Q: The target is an MmcQ/YjbR family DNA-binding protein from a Chloroflexota bacterium.

Its sequence is: MPEFTHDPEMEPVLDNLMAGMPHVTKGKMFGYPGYKVNGKLAVGLFDVGLTAKVGAEKAQEVIGQPGVQAFEPMPGRVWKDWVHIVEDNLDDYAKHRALYEFAVQYVAENG

The starting nanobody, numbered sequentially rather than by an antibody scheme, is: QVQLVESGGGLVQAGGSLRLSCAASGITIPIFIMGWYRQAPGKERELVAGIITGDGRTYYADSVKGRFTISRDNAKNTVYLQMNSLKPEDTAVYYCAALLDGSEAELYWGQGTQVTVSS

What does the site look like?

A: It is largely hydrophobic, built around target F4, M29, F30, F46, M74, W79 and W82, with charges at E3, K40, D47 and R77. All structures and outcomes here are computed predictions, not measurements.

Q: The first round makes G54V/Y59M in CDR2. G54 grazes target M74, and Y59 rests on target F4. What happens?

A: The modelled interface improves, and both replacements enter the baseline, the best design so far. V54 packs against target M74 and P75, while M59 keeps F4 and reaches F30. Added hydrophobic contact probably helps, though neither replacement can be credited alone.

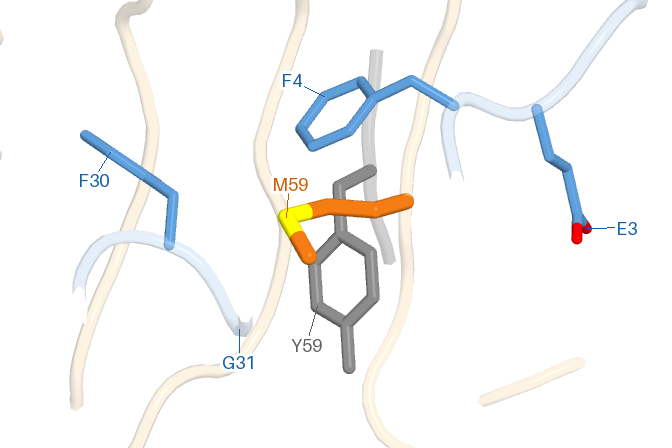
Y59M near target E3, F4, F30 and G31, with the old side chain gray, the new one orange and target residues blue. In every panel, a dashed line is a polar contact in that particular model; only those that persist from model to model count as bonds in the text.

Q: What about I29V/M34F/T58P? In CDR1, I29 and M34 skim target R77 and F30 respectively; in CDR2, T58 makes backbone hydrogen bonds with target P2 and F4.

A: This improves the modelled interface and becomes the baseline. V29 and F34 remain marginal contacts, while P58 keeps the F4 bond and lies against target M1. Proline may steady this backbone pairing, but effects within the nanobody could also contribute.

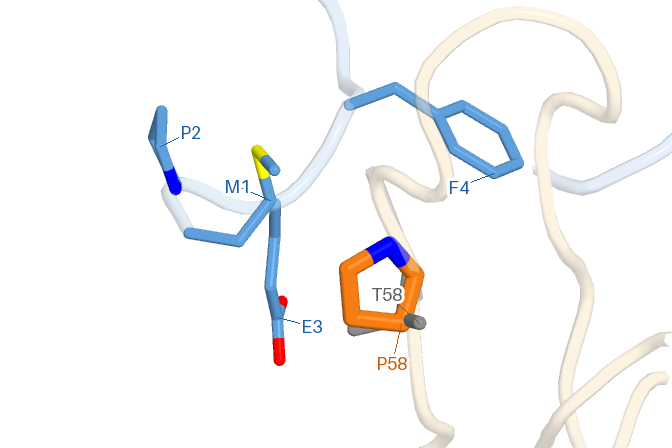
T58P beside target M1, P2, E3 and F4.

Q: Next is I33Y/T53I/R57H. I33 contacts target F30, T53 brushes M74, and R57 lies against M1 and F4 while forming a salt bridge with D47.

A: The modelled interface deteriorates sharply, so the baseline stands. No reliable pose emerges to explain why. Tyrosine might crowd target F30, and histidine, shorter and mostly neutral, would struggle to preserve the salt bridge.

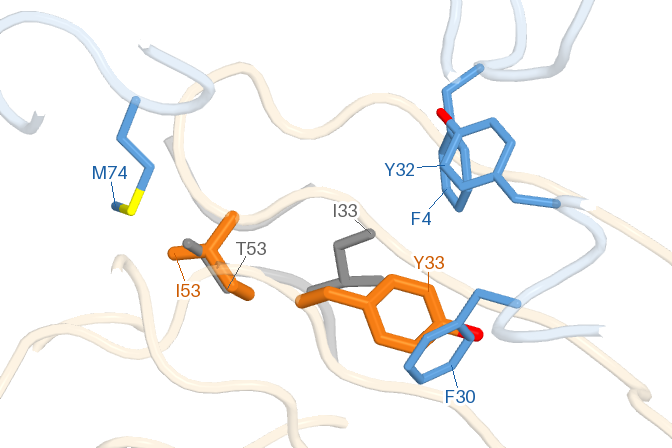
I33Y/T53I laid onto the earlier pose, with target F4, F30, Y32 and M74.

Q: How does I31W/G102F fare? I31 in CDR1 has only glancing contact with target M74, as does G102 in CDR3 with target W79.

A: There is a large deterioration in the modelled interface. F102 reaches target L41, F46, F71, W79 and W82, while W31 adds little. However, binder D101 loses its contacts with target M74 and R77, including a salt bridge. Accommodating the ring may displace CDR3.

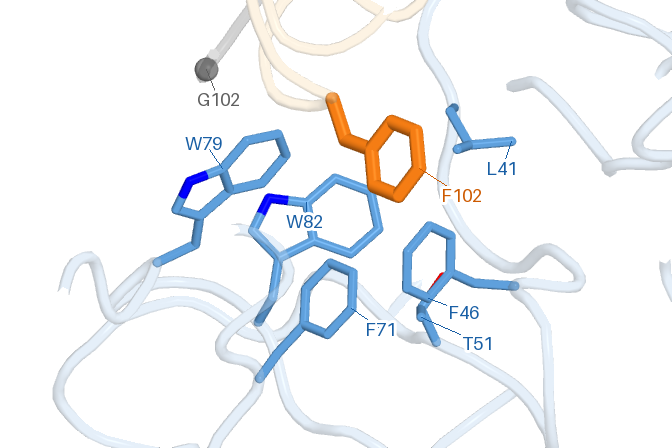
G102F among target L41, F46, T51, F71, W79 and W82, with the old binder laid onto the new pose.

Q: And G102T alone, at that same light contact with target W79?

A: The modelled interface is essentially unchanged, and glycine stays. T102 still only skims W79, while binder D101 gains a backbone hydrogen bond to target R77. A small side chain seems tolerated here.

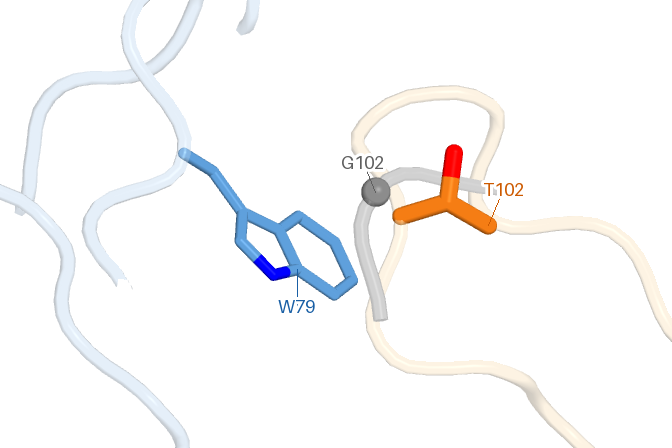
G102T next to target W79.

Q: Consider I33A/R57L/D101E. I33 meets target F30, and R57 meets M1, F4 and D47. In CDR3, D101 touches target M74, pairs with R77 and hydrogen-bonds to W79.

A: The modelled interface deteriorates greatly. A33 still meets F30, but L57 loses the D47 salt bridge. E101 keeps its R77 pairing without the W79 hydrogen bond, and binder P30 and F32 lose packing. Several losses probably add up.

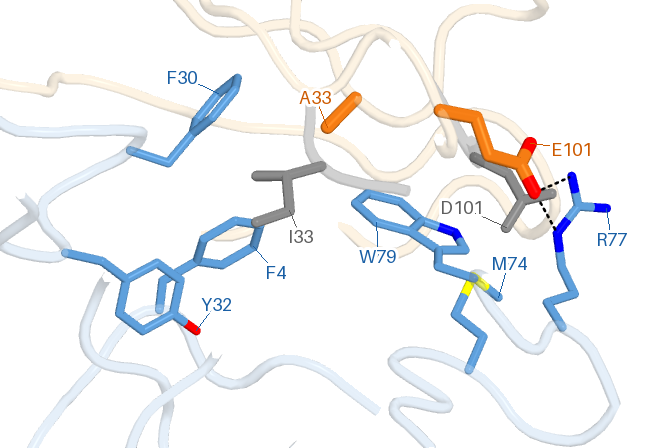
I33A/D101E with target F4, F30, Y32, M74, R77 and W79.

Q: What comes of G35F/D101T/L107D? G35 in CDR1 grazes target F30, D101 engages M74, R77 and W79, and L107 in CDR3 covers M29 and F30.

A: A severe deterioration of the modelled interface follows, with no dependable pose. Plausible causes are extra bulk beside target F30, a charge against that hydrophobic patch, and removal of the acid that pairs with R77.

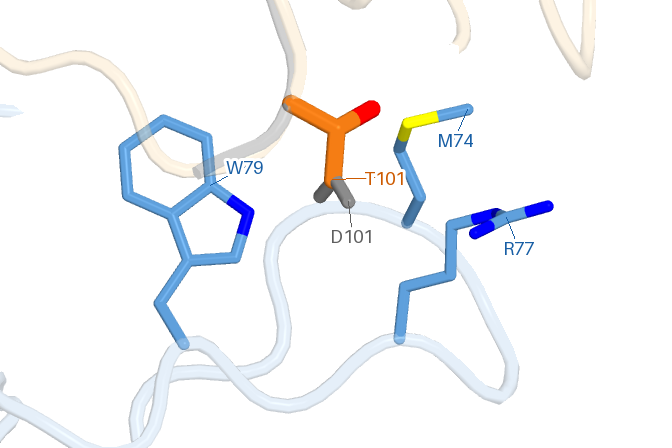
D101T with target M74, R77 and W79.

Q: And F32I/A105G/L107E? F32 in CDR1 sits among target F46, P73, M74 and W79. A105 contacts target M29, L41 and W82, and L107 contacts M29 and F30.

A: Here the modelled interface deteriorates steeply. I32 loses F46, G105 retains only faint contacts, and E107 stays against M29 and F30. The smaller residues probably leave gaps, while glutamate is poorly suited to nonpolar neighbors.

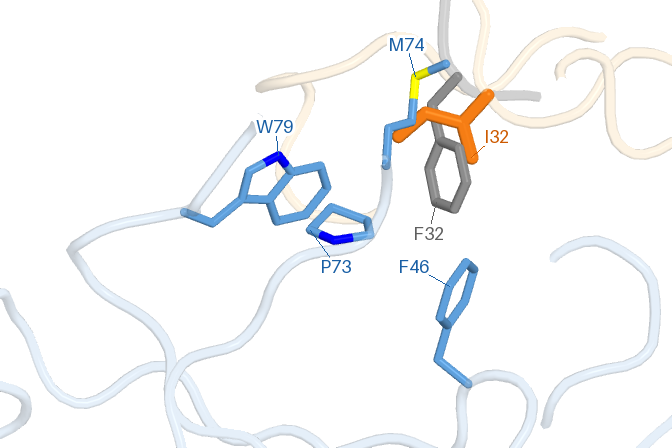
F32I among target F46, P73, M74 and W79.

Q: D55R/R57L/P58Y lies wholly in CDR2. D55 brushes target M1, R57 engages M1, F4 and D47, and P58 touches M1 and bonds to the F4 backbone. What is predicted?

A: The modelled interface deteriorates. R55 takes over the D47 salt bridge, but L57 makes no consistent contact and Y58 merely grazes target P2. Relocating the charge apparently cannot compensate for releasing the target's N-terminus.

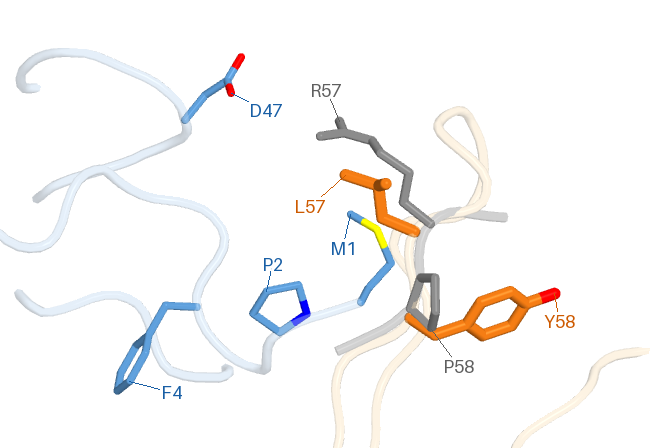
R57L/P58Y near target M1, P2, F4 and D47.

Q: What does D101E/E106D do in CDR3? D101 holds target M74, R77 and W79, while E106 forms a salt bridge with target K40.

A: It makes the modelled interface deteriorate, although both charges are conserved. E101 keeps the R77 bridge but loses the W79 hydrogen bond, and the shorter D106 hardly reaches K40. Side-chain length seems to matter alongside charge.

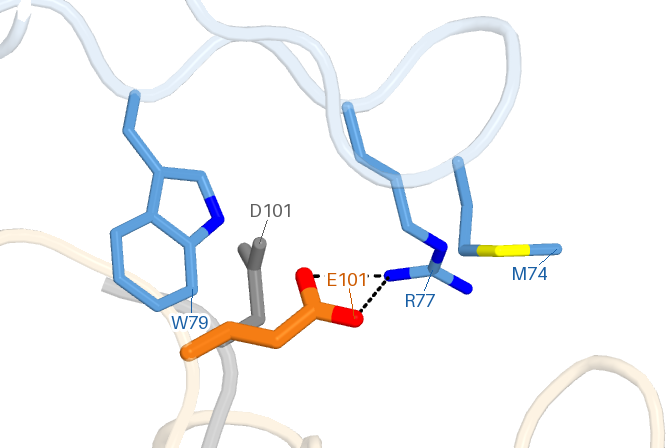
D101E beside target M74, R77 and W79.

Q: Next comes I52R in CDR2, where isoleucine rests against target F4.

A: The modelled interface improves greatly, and I52R joins the baseline. R52 keeps the F4 packing, hydrogen-bonds to target Y32 and forms a salt bridge with D47. Binder R57 gives up D47 and bonds to the backbone of target P2 and E3. Arginine likely suits this spot because its aliphatic stem preserves packing while its charged tip reaches polar partners.

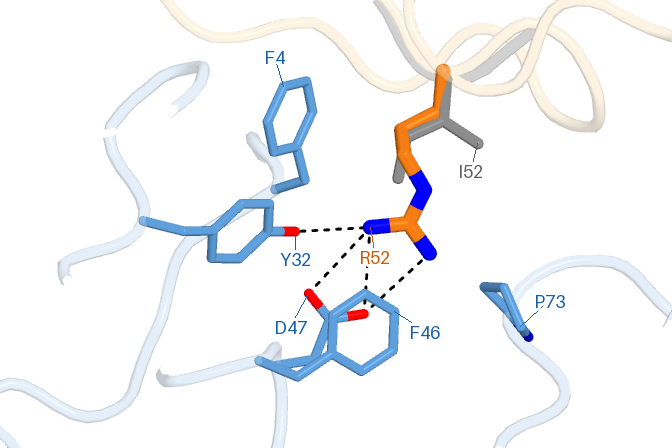
I52R among target F4, Y32, F46, D47 and P73.

Q: How about P30N/D101I? P30 in CDR1 lies against target M74 and R77, which D101 also engages, along with W79.

A: Relative to the new baseline, the modelled interface deteriorates. N30 hydrogen-bonds to R77 and I101 packs against M74 and W79, but the R77 salt bridge and W79 hydrogen bond disappear, as does binder R52's bond to target Y32. The new contacts seem insufficient compensation.

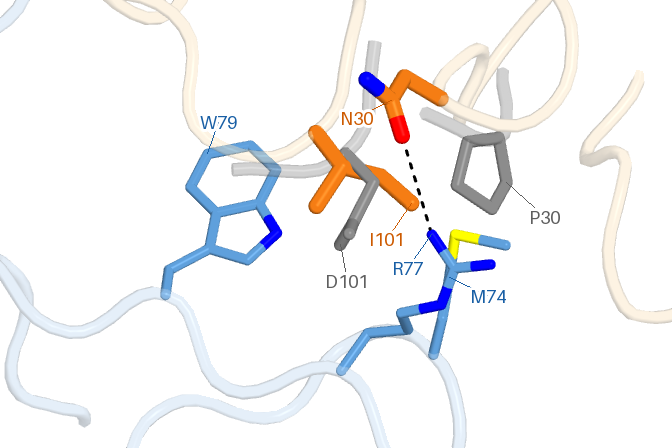
P30N/D101I with target M74, R77 and W79.

Q: And R52F/A105G? R52 engages target F4, Y32 and D47, while A105 nestles against L41 and W82.

A: The modelled interface deteriorates markedly. F52 packs against target F4, Y32 and F46 but cannot make arginine's polar bonds, and binder R57 returns to D47. G105 trades its packing for a backbone hydrogen bond with L41. Losing R52 probably matters, given its earlier effect alone, though G105 may contribute.

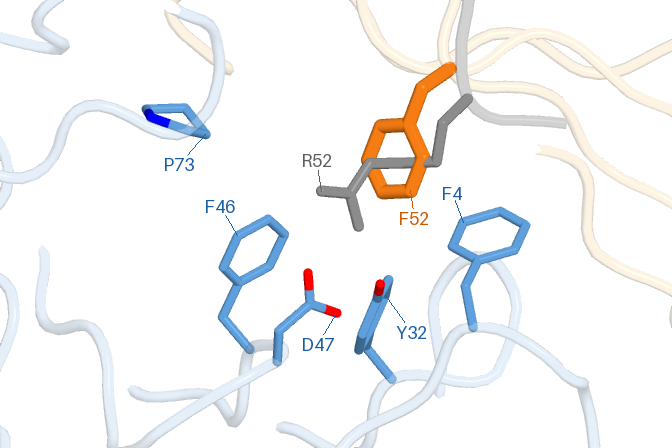
R52F among target F4, Y32, F46, D47 and P73.

Q: What follows from G50D in CDR2, where glycine lightly touches target F4 and F30?

A: The result is a large deterioration of the modelled interface. D50 presses against F30, binder I33 loses target F4, and binder R57 shifts from M1 and P2 back to D47. Burying a carboxylate beside aromatic rings is probably costly.

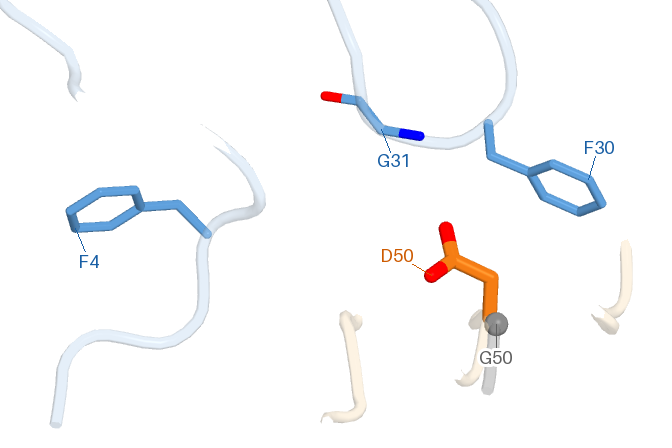
G50D near target F4, F30 and G31.

Q: What about S103R in CDR3? The serine just skims target W79 and W82.

A: The modelled interface holds about level, so the baseline keeps serine. R103 contacts target D81 and makes a backbone hydrogen bond to W82, while binder F32 loses target W79. These changes may offset one another.

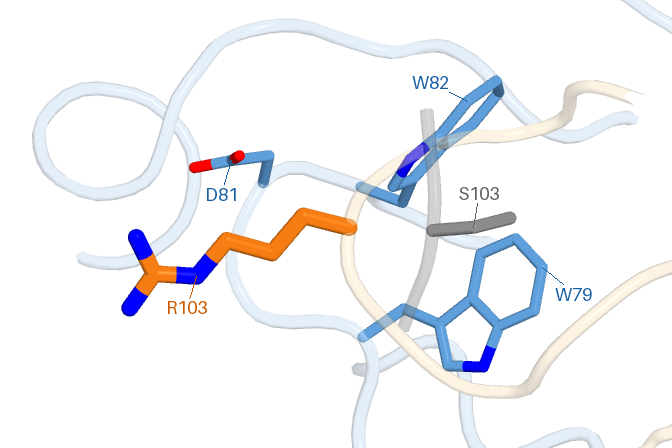
S103R beside target W79, D81 and W82.

Q: Take R57Y/M59R. R57 lies against target M1 and F4 and bonds to the P2 and E3 backbone; M59 also contacts F4.

A: The modelled interface deteriorates substantially. Y57 rests on E3 and F4 without those bonds, while R59 contacts target F4 and G31 and bonds to the F30 backbone. Binder R52, P58 and K65 lose their bonds to target Y32, F4 and E3 respectively, suggesting a wider disturbance around the target's N-terminus.

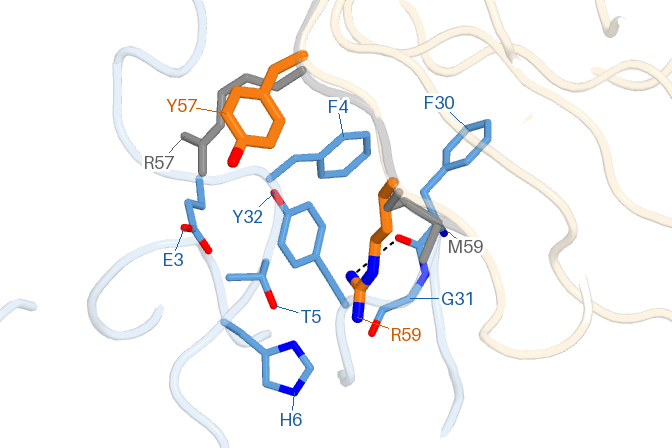
R57Y/M59R with target E3, F4, T5, H6, F30, G31 and Y32.

Q: And G35S/P58L? G35 brushes target F30, and P58 pairs with the backbone of target F4.

A: This round brings a sharp deterioration in the modelled interface. S35 packs against F30 and L58 keeps the F4 bond, but binder R57, L99 and A105 lose interactions with target P2, M29 and L41 respectively. These shifts do not clearly explain so large an effect; lost proline rigidity or crowding at position 35 might.

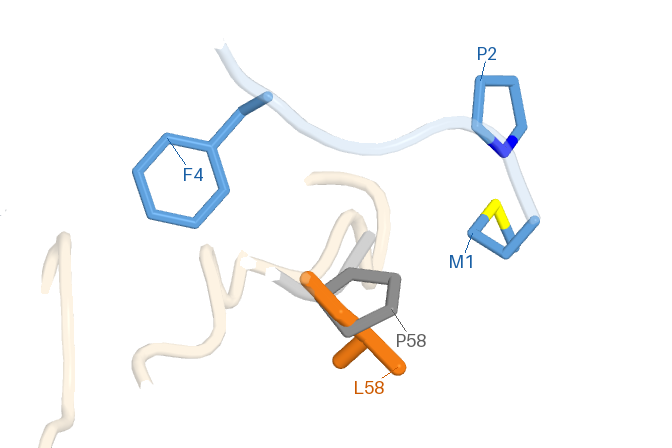
P58L beside target M1, P2 and F4.

Q: Which design is best overall?

A: The baseline carrying I29V/M34F/I52R/G54V/T58P/Y59M. Its modelled interface improves greatly over the start and is confidently predicted.

Its sequence is: QVQLVESGGGLVQAGGSLRLSCAASGITVPIFIFGWYRQAPGKERELVAGIRTVDGRPMYADSVKGRFTISRDNAKNTVYLQMNSLKPEDTAVYYCAALLDGSEAELYWGQGTQVTVSS

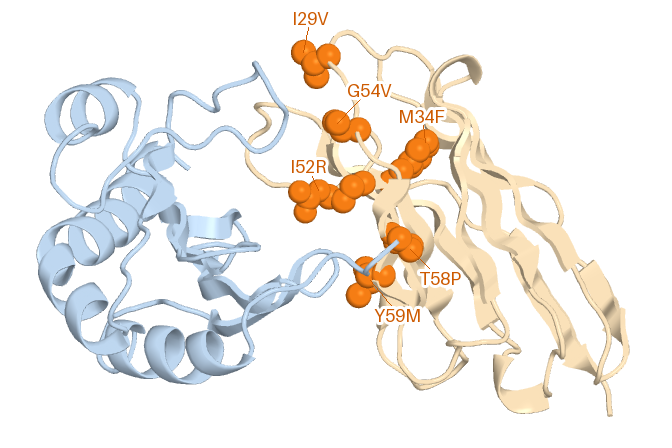
The whole final complex, with the target pale blue, the binder pale orange and side chains that differ from the start as orange spheres.

Q: What does this target want from a binder?

A: The predictions favor hydrophobic packing supported by well-placed charges. The clearest single gain is binder R52, which serves target F4, Y32 and D47 together. Binder R57, P58, M59 and K65 hold the target's N-terminus through packing, backbone bonds and a salt bridge.

Aromatic or aliphatic side chains suit the nonpolar patches. Binder I33, Y37, L47, L99 and L107 surround target F30; binder P30, F32 and V54 cover the region around target M74; and binder A105 fits against target L41 and W82. Acids of suitable length, binder D101 and E106, pair with target R77 and K40.

The predictions disfavor an acid at binder position 50. With less certainty, because those replacements come in combinations, they also disfavor acids at 107, a large ring at 102, smaller residues at 32 or 105, and replacing G35, R57, P58 or D101. Extra contacts appear useful mainly when they leave the existing network of polar bonds satisfied.